A binder for this site had to deal with mixed chemistry: short strands and loops in which leucines and tyrosines lay among aspartates, an arginine and exposed backbone groups. Covering such a surface means shielding its greasy parts while finding partners for the polar groups buried with them. The target was an Acuticoccus protein annotated as integron, and the binder was a nanobody. Nothing here was made or assayed, so every structure and binding effect is a prediction.

Target sequence: MRRPVAATLAIVLTGLMAAVPPTFGATVTQDDSHDVLIEIGGDASVNACAQSGAVVDAGKDGAVVRRGPSEDYGLLDQLVDGTSVFVCATEGSWLAVVYGSGDCGVSEPWPEKKTYNGPCLSGWLPASRVKIIAG

Starting nanobody: QVQLQESGGGLVQAGGSLRLSCAASGSNISRLVMGWYRQAPGKEREFVAAILRGGFTKYADSVKGRFTISRDNAKNTVYLQMNSLKPEDTAVYYCAVIGLLGNQYDYWGQGTQVTVSS

The two are predicted to dock like this:
């Protein structure tokens, strides 16, 4: 008698676990590029980060930048009103942003989607703390 | 990989001061949230202090006003200045990269013992 059921179960379990990669901000791998993994680009017809904005309504505590798109993720930074940010993705009420001084390299198209590895900082801000200026 | 090495621990009388150092290699700490945790014998490891990428600092209530976290990005080093030490501050102190969830850390050093005698 053939017993095909055991082989099918093993493939499904292995495939499911292997198919669940970390989401944005779910796991931090320490290297020279970033402590937050966001993937941007993948459309050659628009900039890698399609919008830009400025921090608003930050208060004296600043707008909180987190490792991921919820209040359960660890704090990275606190930004003051008027801080410029590039807006690169949205997850619920959170924006994946790139910010910092100098050229962040996201105001140009990236034909392939890839993890941000440029010189600027990345993280997640509440959408309520960002006024979109362009895009 | 980030590697963290703590130093500056030791035996000190109550009311005294110590300065802990954490030298980092393998990554630029200016891009990281760095912190200190401590663990007393028979207790769980607890948060002490953190410094965010922009320089904002956070402290556990039990150490506010007595402990100061700081960093020197040029030396790739984080410090914990501990003043007005109490016997209950006795613990192994760990430098850490504060991780994905706010009360977790991704990497930590081997720790340095701080003992406060009465």
């Amino acid at each position: 008698m053939r017993r095909p059921v055991a082989a099918t179960l093993a493939i499904v379990l292995t495939g499911l676990m292997a198919a669940v990669p970390p989401t944005f901000g779910a796991t931090v791998t320490q290297d020279d590029s970033h402590d937050v993994l966001i993937e941007i680009g993948g459309d050659a017809s628009v900039n890698a980060c399609a919008q830009s904005g400025a921090v608003v309504d930050a208060g004296k505590d600043g707008a909180v930048v987190r490792r991921g798109p919820s209040e359960d993720y660890g704090l990275l930074d606190q930004l003051v009103d008027g801080t410029s940010v590039f807006v690169c993705a949205t997850e619920g009420s959170w924006l994946a942003v790139v910010y910092g001084s100098g050229d962040c390299g996201v105001s140009e198209p990236w034909p392939e989607k890839k993890t941000y590895n440029g010189p600027c900082l990345s993280g997640w801000l509440p959408a309520s703390r960002v006024k979109i200026i362009a895009g | 990989q980030v590697q963290l090495q703590e130093s500056g621990g030791g035996l000190v009388q109550a009311g005294g001061s110590l300065r802990l150092s954490c030298a980092a290699s393998g990554s630029n700490i200016s891009r990281l949230v760095m912190g200190w945790y401590r663990q007393a014998p028979g207790k769980e490891r607890e948060f002490v202090a953190a410094i965010l990428r922009g320089g904002f600092t956070k402290y556990a209530d039990s150490v506010k006003g007595r402990f100061t976290i700081s960093r020197d990005n040029a030396k790739n080093t984080v410090y914990l200045q501990m003043n007005s030490l109490k016997p209950e501050d006795t613990a192994v102190y760990y430098c850490a990269v504060i991780g994905l969830l706010g009360n977790q850390y991704d990497y930590w050093g081997q720790g340095t013992q701080v003992t406060v005698s009465s």

Residues are numbered sequentially along each chain, not by an antibody scheme. At the start, the binder's CDR1 loop reached target P119, C120 and L121 through R31. CDR2 lay along target L75 to Q78, and CDR3 met target R67, Y73 and G74. Each candidate was made from the best design so far, called the parent.

The first candidate carried F56L and L101F and was predicted to bind about as well as the parent. Binder L56 rested on target Q78 as phenylalanine had, while the larger F101 kept target Y73 and added D72. The extra contact brought no net gain, and neither swap was kept.

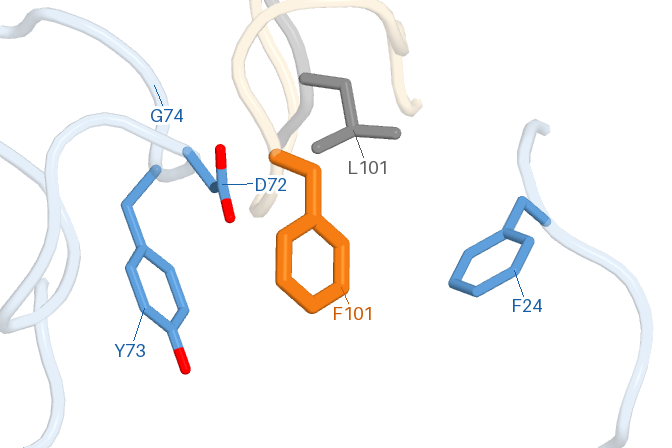
L101F near target D72, Y73 and G74, with the old side chain in gray, the new one in orange and target residues in blue. Here and below, any dashes link polar atoms that lie close in one sampled model; the description keeps to bonds found in a majority of the models.

L52F seemed, in the model, to hurt binding badly. Binder L52 had nestled against target L75, D77 and Q78, but the variant could not be placed reliably. A rigid ring was probably too bulky for that spot.

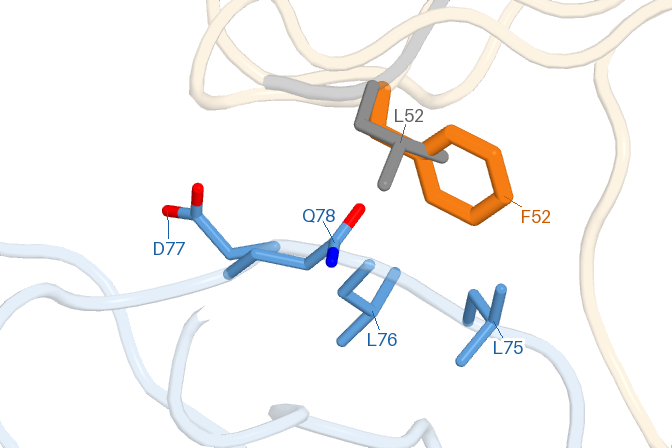
L52F laid onto the parent's pose beside target L75 to Q78.

The variant with R31K, F56S and Y107M was predicted to engage the target less strongly than the parent. Binder R31 had hydrogen-bonded to the backbone of target P119 and C120, F56 had covered target Q78, and Y107 had bonded to target Q30. With no dependable pose, the loss could not be traced to one swap.

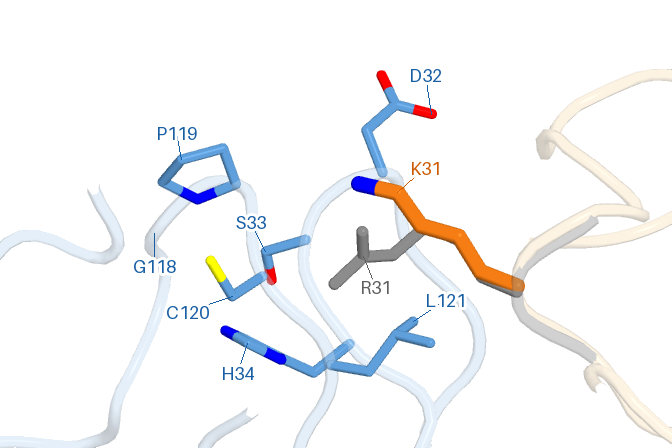
R31K laid onto the parent's pose near target P119, C120 and L121.

Computed binding after L52I and F56M was much weaker, and no convincing complex emerged. Isoleucine branches closer to the backbone than leucine and may have fitted poorly against target L75 to Q78, although methionine's replacement of the ring on target Q78 could also have contributed.

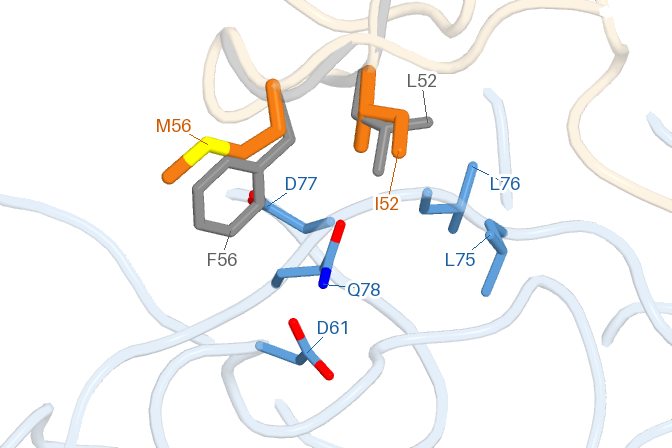
L52I and F56M laid onto the parent's pose along target L75 to Q78.

The prediction placed G99Y above the parent. Glycine had offered only a backbone hydrogen bond to target R67, whereas tyrosine lay against both R67 and target H34. Aromatic rings pair well with the flat groups of arginine and histidine, which probably outweighed binder L100 losing its hold on target R67, Y73 and G74 as the pose shifted. This candidate became the parent.

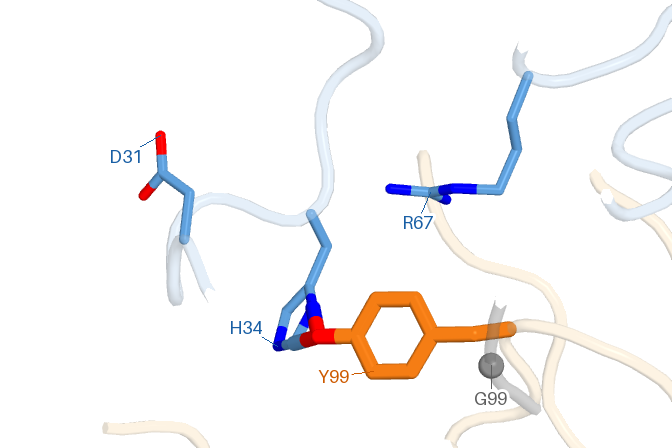
G99Y near target H34 and R67, with the old binder laid onto the new pose.

Versus that parent, S27E, G54L and Y105F together were predicted to bind better. Binder L54 kept glycine's backbone bond to target D77 and added packing against D77 and the target's Y99 and L121, while binder R53 gained a salt bridge to D77. E27 made no lasting contact, and F105 gave up tyrosine's contact with target P4. Leucine covering a hydrophobic patch was a plausible explanation, though it was never tried alone. All three swaps were carried forward.

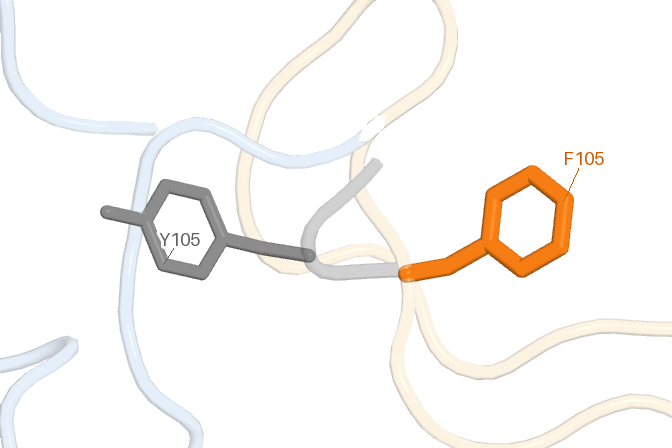
Y105F, with the old binder laid onto the new pose and no target residue near enough to draw.

R31S appeared to do severe harm to predicted binding and left the pose uncertain. Binder R31 had donated a hydrogen bond to the backbone of target C120, which serine was probably too short to reach.

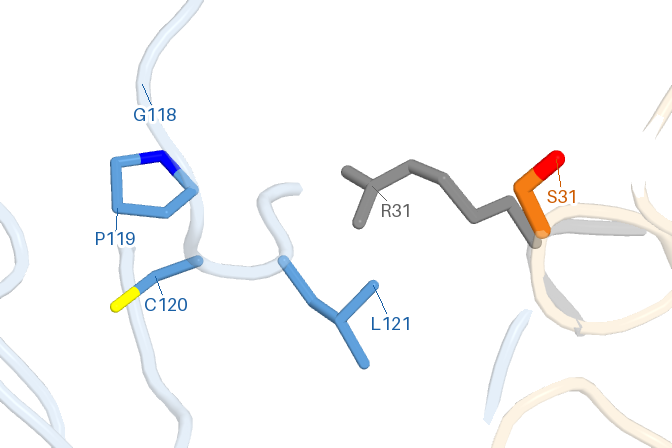
R31S laid onto the parent's pose near target G118 to L121.

With L52E and Q104S, the binder was expected to engage the target far less strongly, and it found no reliable placement. Binder Q104 had made no regular contact, so suspicion fell on position 52, where a carboxylate would have replaced leucine between target L76 and the acidic D77.

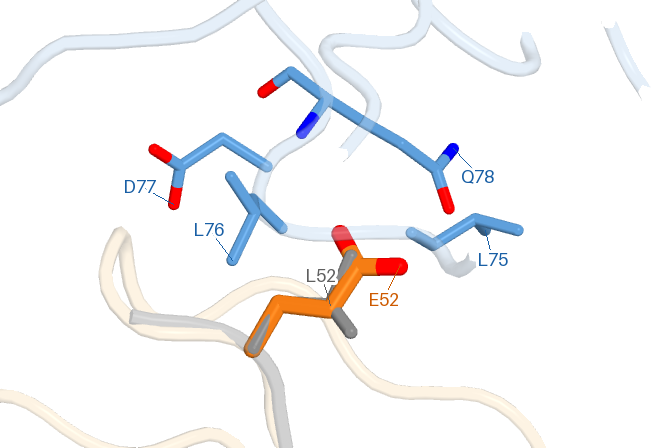
L52E laid onto the parent's pose beside target L76, D77 and Q78.

Modelled binding after F56S and Q104E was about the same. Binder S56 only grazed target Q78, and position 104 stayed free of persistent contacts. The ring at 56 therefore looked dispensable, but the parent was retained.

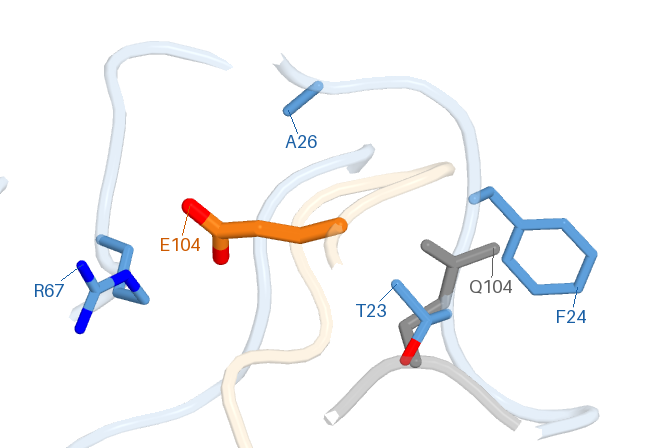
Q104E near target T23, F24, A26 and R67, with the old binder laid onto the new pose.

F56L with Y99F ranked below the parent in predicted binding. Binder L56 still met target Q78, but F99 kept only its packing on target R67, losing H34 and a backbone bond to R67. Because F56L had appeared in a neutral candidate, the missing hydroxyl was the likelier cause.

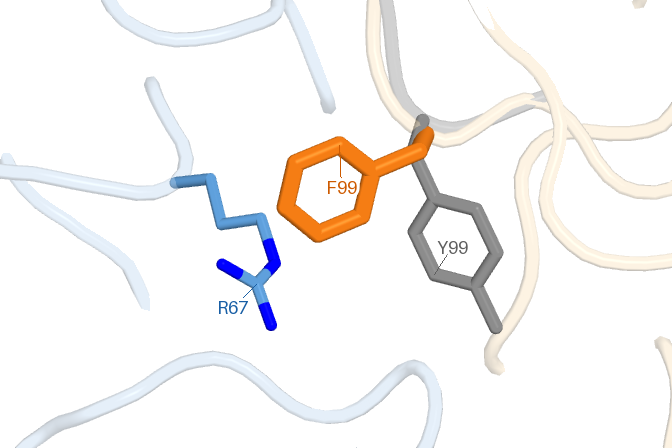
Y99F beside target R67, with the old binder laid onto the new pose.

Compared with the parent, L52F, R53K and N103T were predicted to bind far worse, with no settled pose. Binder R53 had lain against target L76 and L121, formed a salt bridge with D77, and hydrogen-bonded to the target's Y99 and the backbone of S122. Lysine keeps the charge but offers fewer bonding directions. L52F had been damaging alone, however, so lysine's share was unknown. Binder N103 had lacked stable contacts.

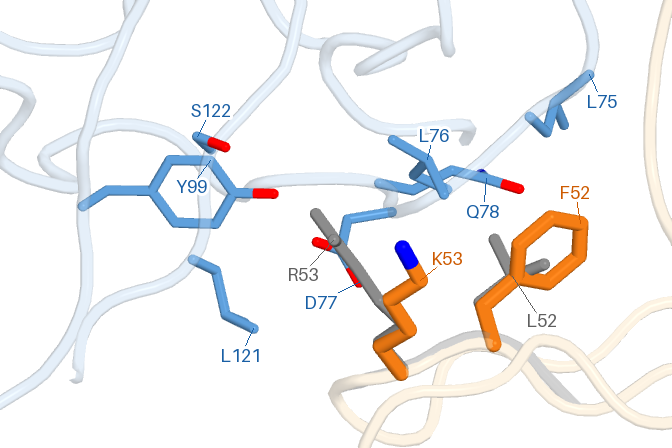
R53K and L52F laid onto the parent's pose near target L75 to Q78, Y99, L121 and S122.

R53L alone seemed very costly to computed binding, and the complex was poorly defined. Leucine could mimic arginine's greasy stem, but had no polar tip for target D77, Y99 or S122.

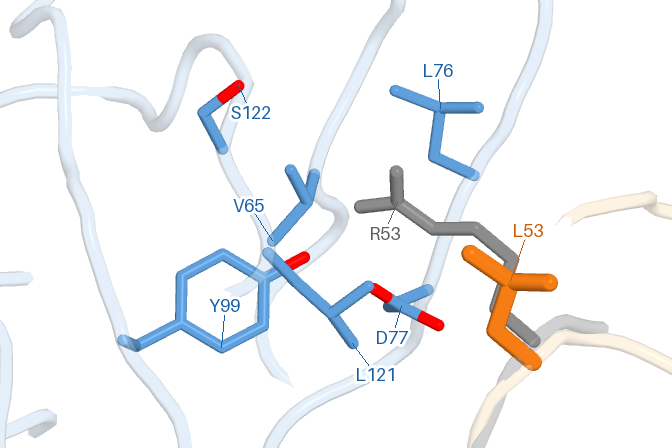
R53L laid onto the parent's pose among target L76, D77, Y99, L121 and S122.

The R53W variant was predicted to engage the target much less strongly, again without a trustworthy pose. Tryptophan's bulk and single donor were apparently no substitute for a slender, charged side chain serving several partners.

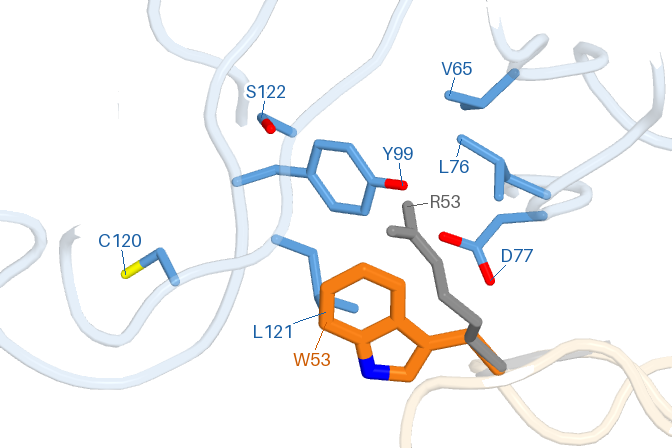
R53W laid onto the parent's pose among target L76, D77, Y99 and C120 to S122.

Predicted binding after R53Q, L54I and L100R was far weaker. Glutamine could not form the salt bridge to target D77, isoleucine reshaped the side chain that had met target Y99 and L121, and binder L100 had only brushed target D72 to G74. Without a credible pose, these effects could not be separated.

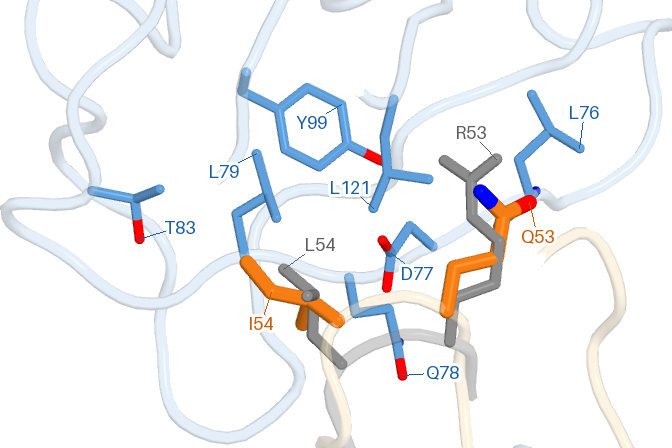
R53Q and L54I near target L76 to L79, Y99 and L121.

The calculation put F56G with F105Y above the parent. Binder G56 gave up target Q78, and the restored Y105 made no consistent contact, so neither site explained the gain directly. As the pose shifted, binder V2 reached target H34 and binder E27 hydrogen-bonded to target S33, while binder L54 left the target's Y99. Removing the ring may have let the nanobody settle differently. This candidate became the parent.

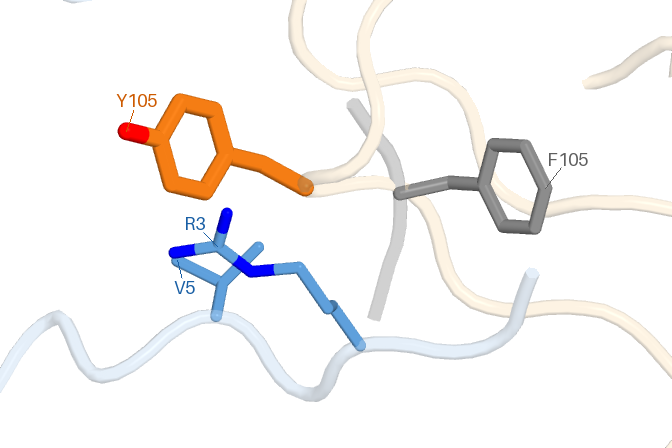
F105Y near target R3 and V5, with the old binder laid onto the new pose.

Against the new parent, R53G, V97L and Y105Q were predicted to bind worse. Arginine's network shrank to a backbone bond between binder G53 and target D77, binder L97 lost valine's contact with target H34, and position 105 remained unengaged. The binder adopted a different pose, which may explain why the loss was milder than with other swaps at 53. The parent stood.

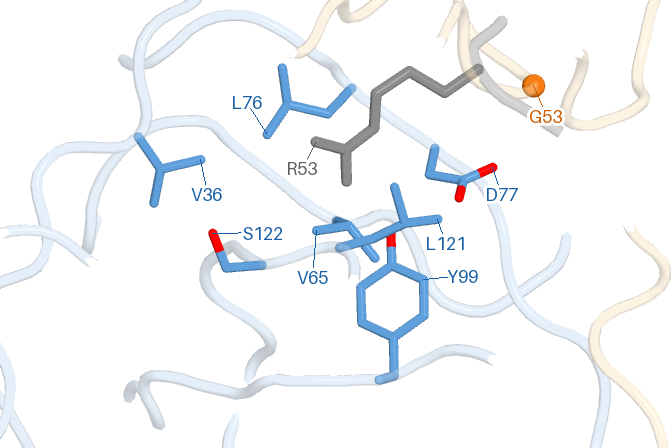
R53G near target L76, D77, Y99, L121 and S122.

I29V with L101S seemed to impair modelled binding. Neither original residue had touched the target steadily, and binder S101 even gained a hydrogen bond to the backbone of target D72. Binder E27 lost its bond to the backbone of target D35 as the pose shifted, but the contacts did not fully explain the decline.

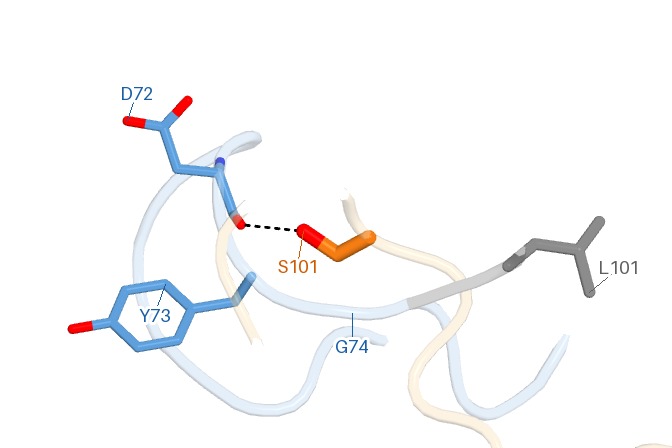
L101S near target D72, Y73 and G74, with the old binder laid onto the new pose.

The best design overall was thus the one produced by F56G and F105Y. It differed from the start by S27E, G54L, F56G and G99Y, and was predicted to bind far better, with a confidently modelled interface.

Final nanobody: QVQLQESGGGLVQAGGSLRLSCAASGENISRLVMGWYRQAPGKEREFVAAILRLGGTKYADSVKGRFTISRDNAKNTVYLQMNSLKPEDTAVYYCAVIYLLGNQYDYWGQGTQVTVSS

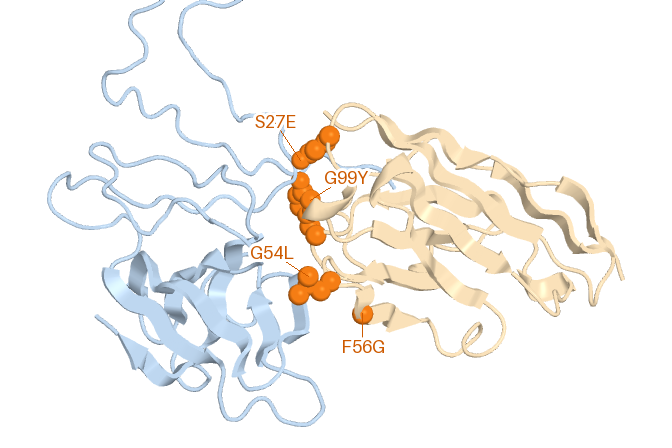
The final complex, with the target in pale blue, the binder in pale orange and side chains that differ from the start as orange spheres.

The predictions favored a binder anchored on two patches. On the first, binder R53 supplied charge and hydrogen bonds for target D77, Y99 and S122, flanked by leucine at 52 against target L75 to Q78 and leucine at 54 against target D77 and L121. On the second, binder Y99 bridged target H34 and R67 and hydrogen-bonded to H34, with binder V2, L32, V97 and Y107 also gathered around that histidine and E27 bonding to target S33 to D35. A long, positive R31 linked target D35 to the backbone of C120.

Position 56 needed no large side chain, and positions 104 and 105 made no steady contact. The predictions argued against replacing either arginine, putting a ring at 52 and, less certainly, placing an acid or isoleucine there or removing the hydroxyl of binder Y99.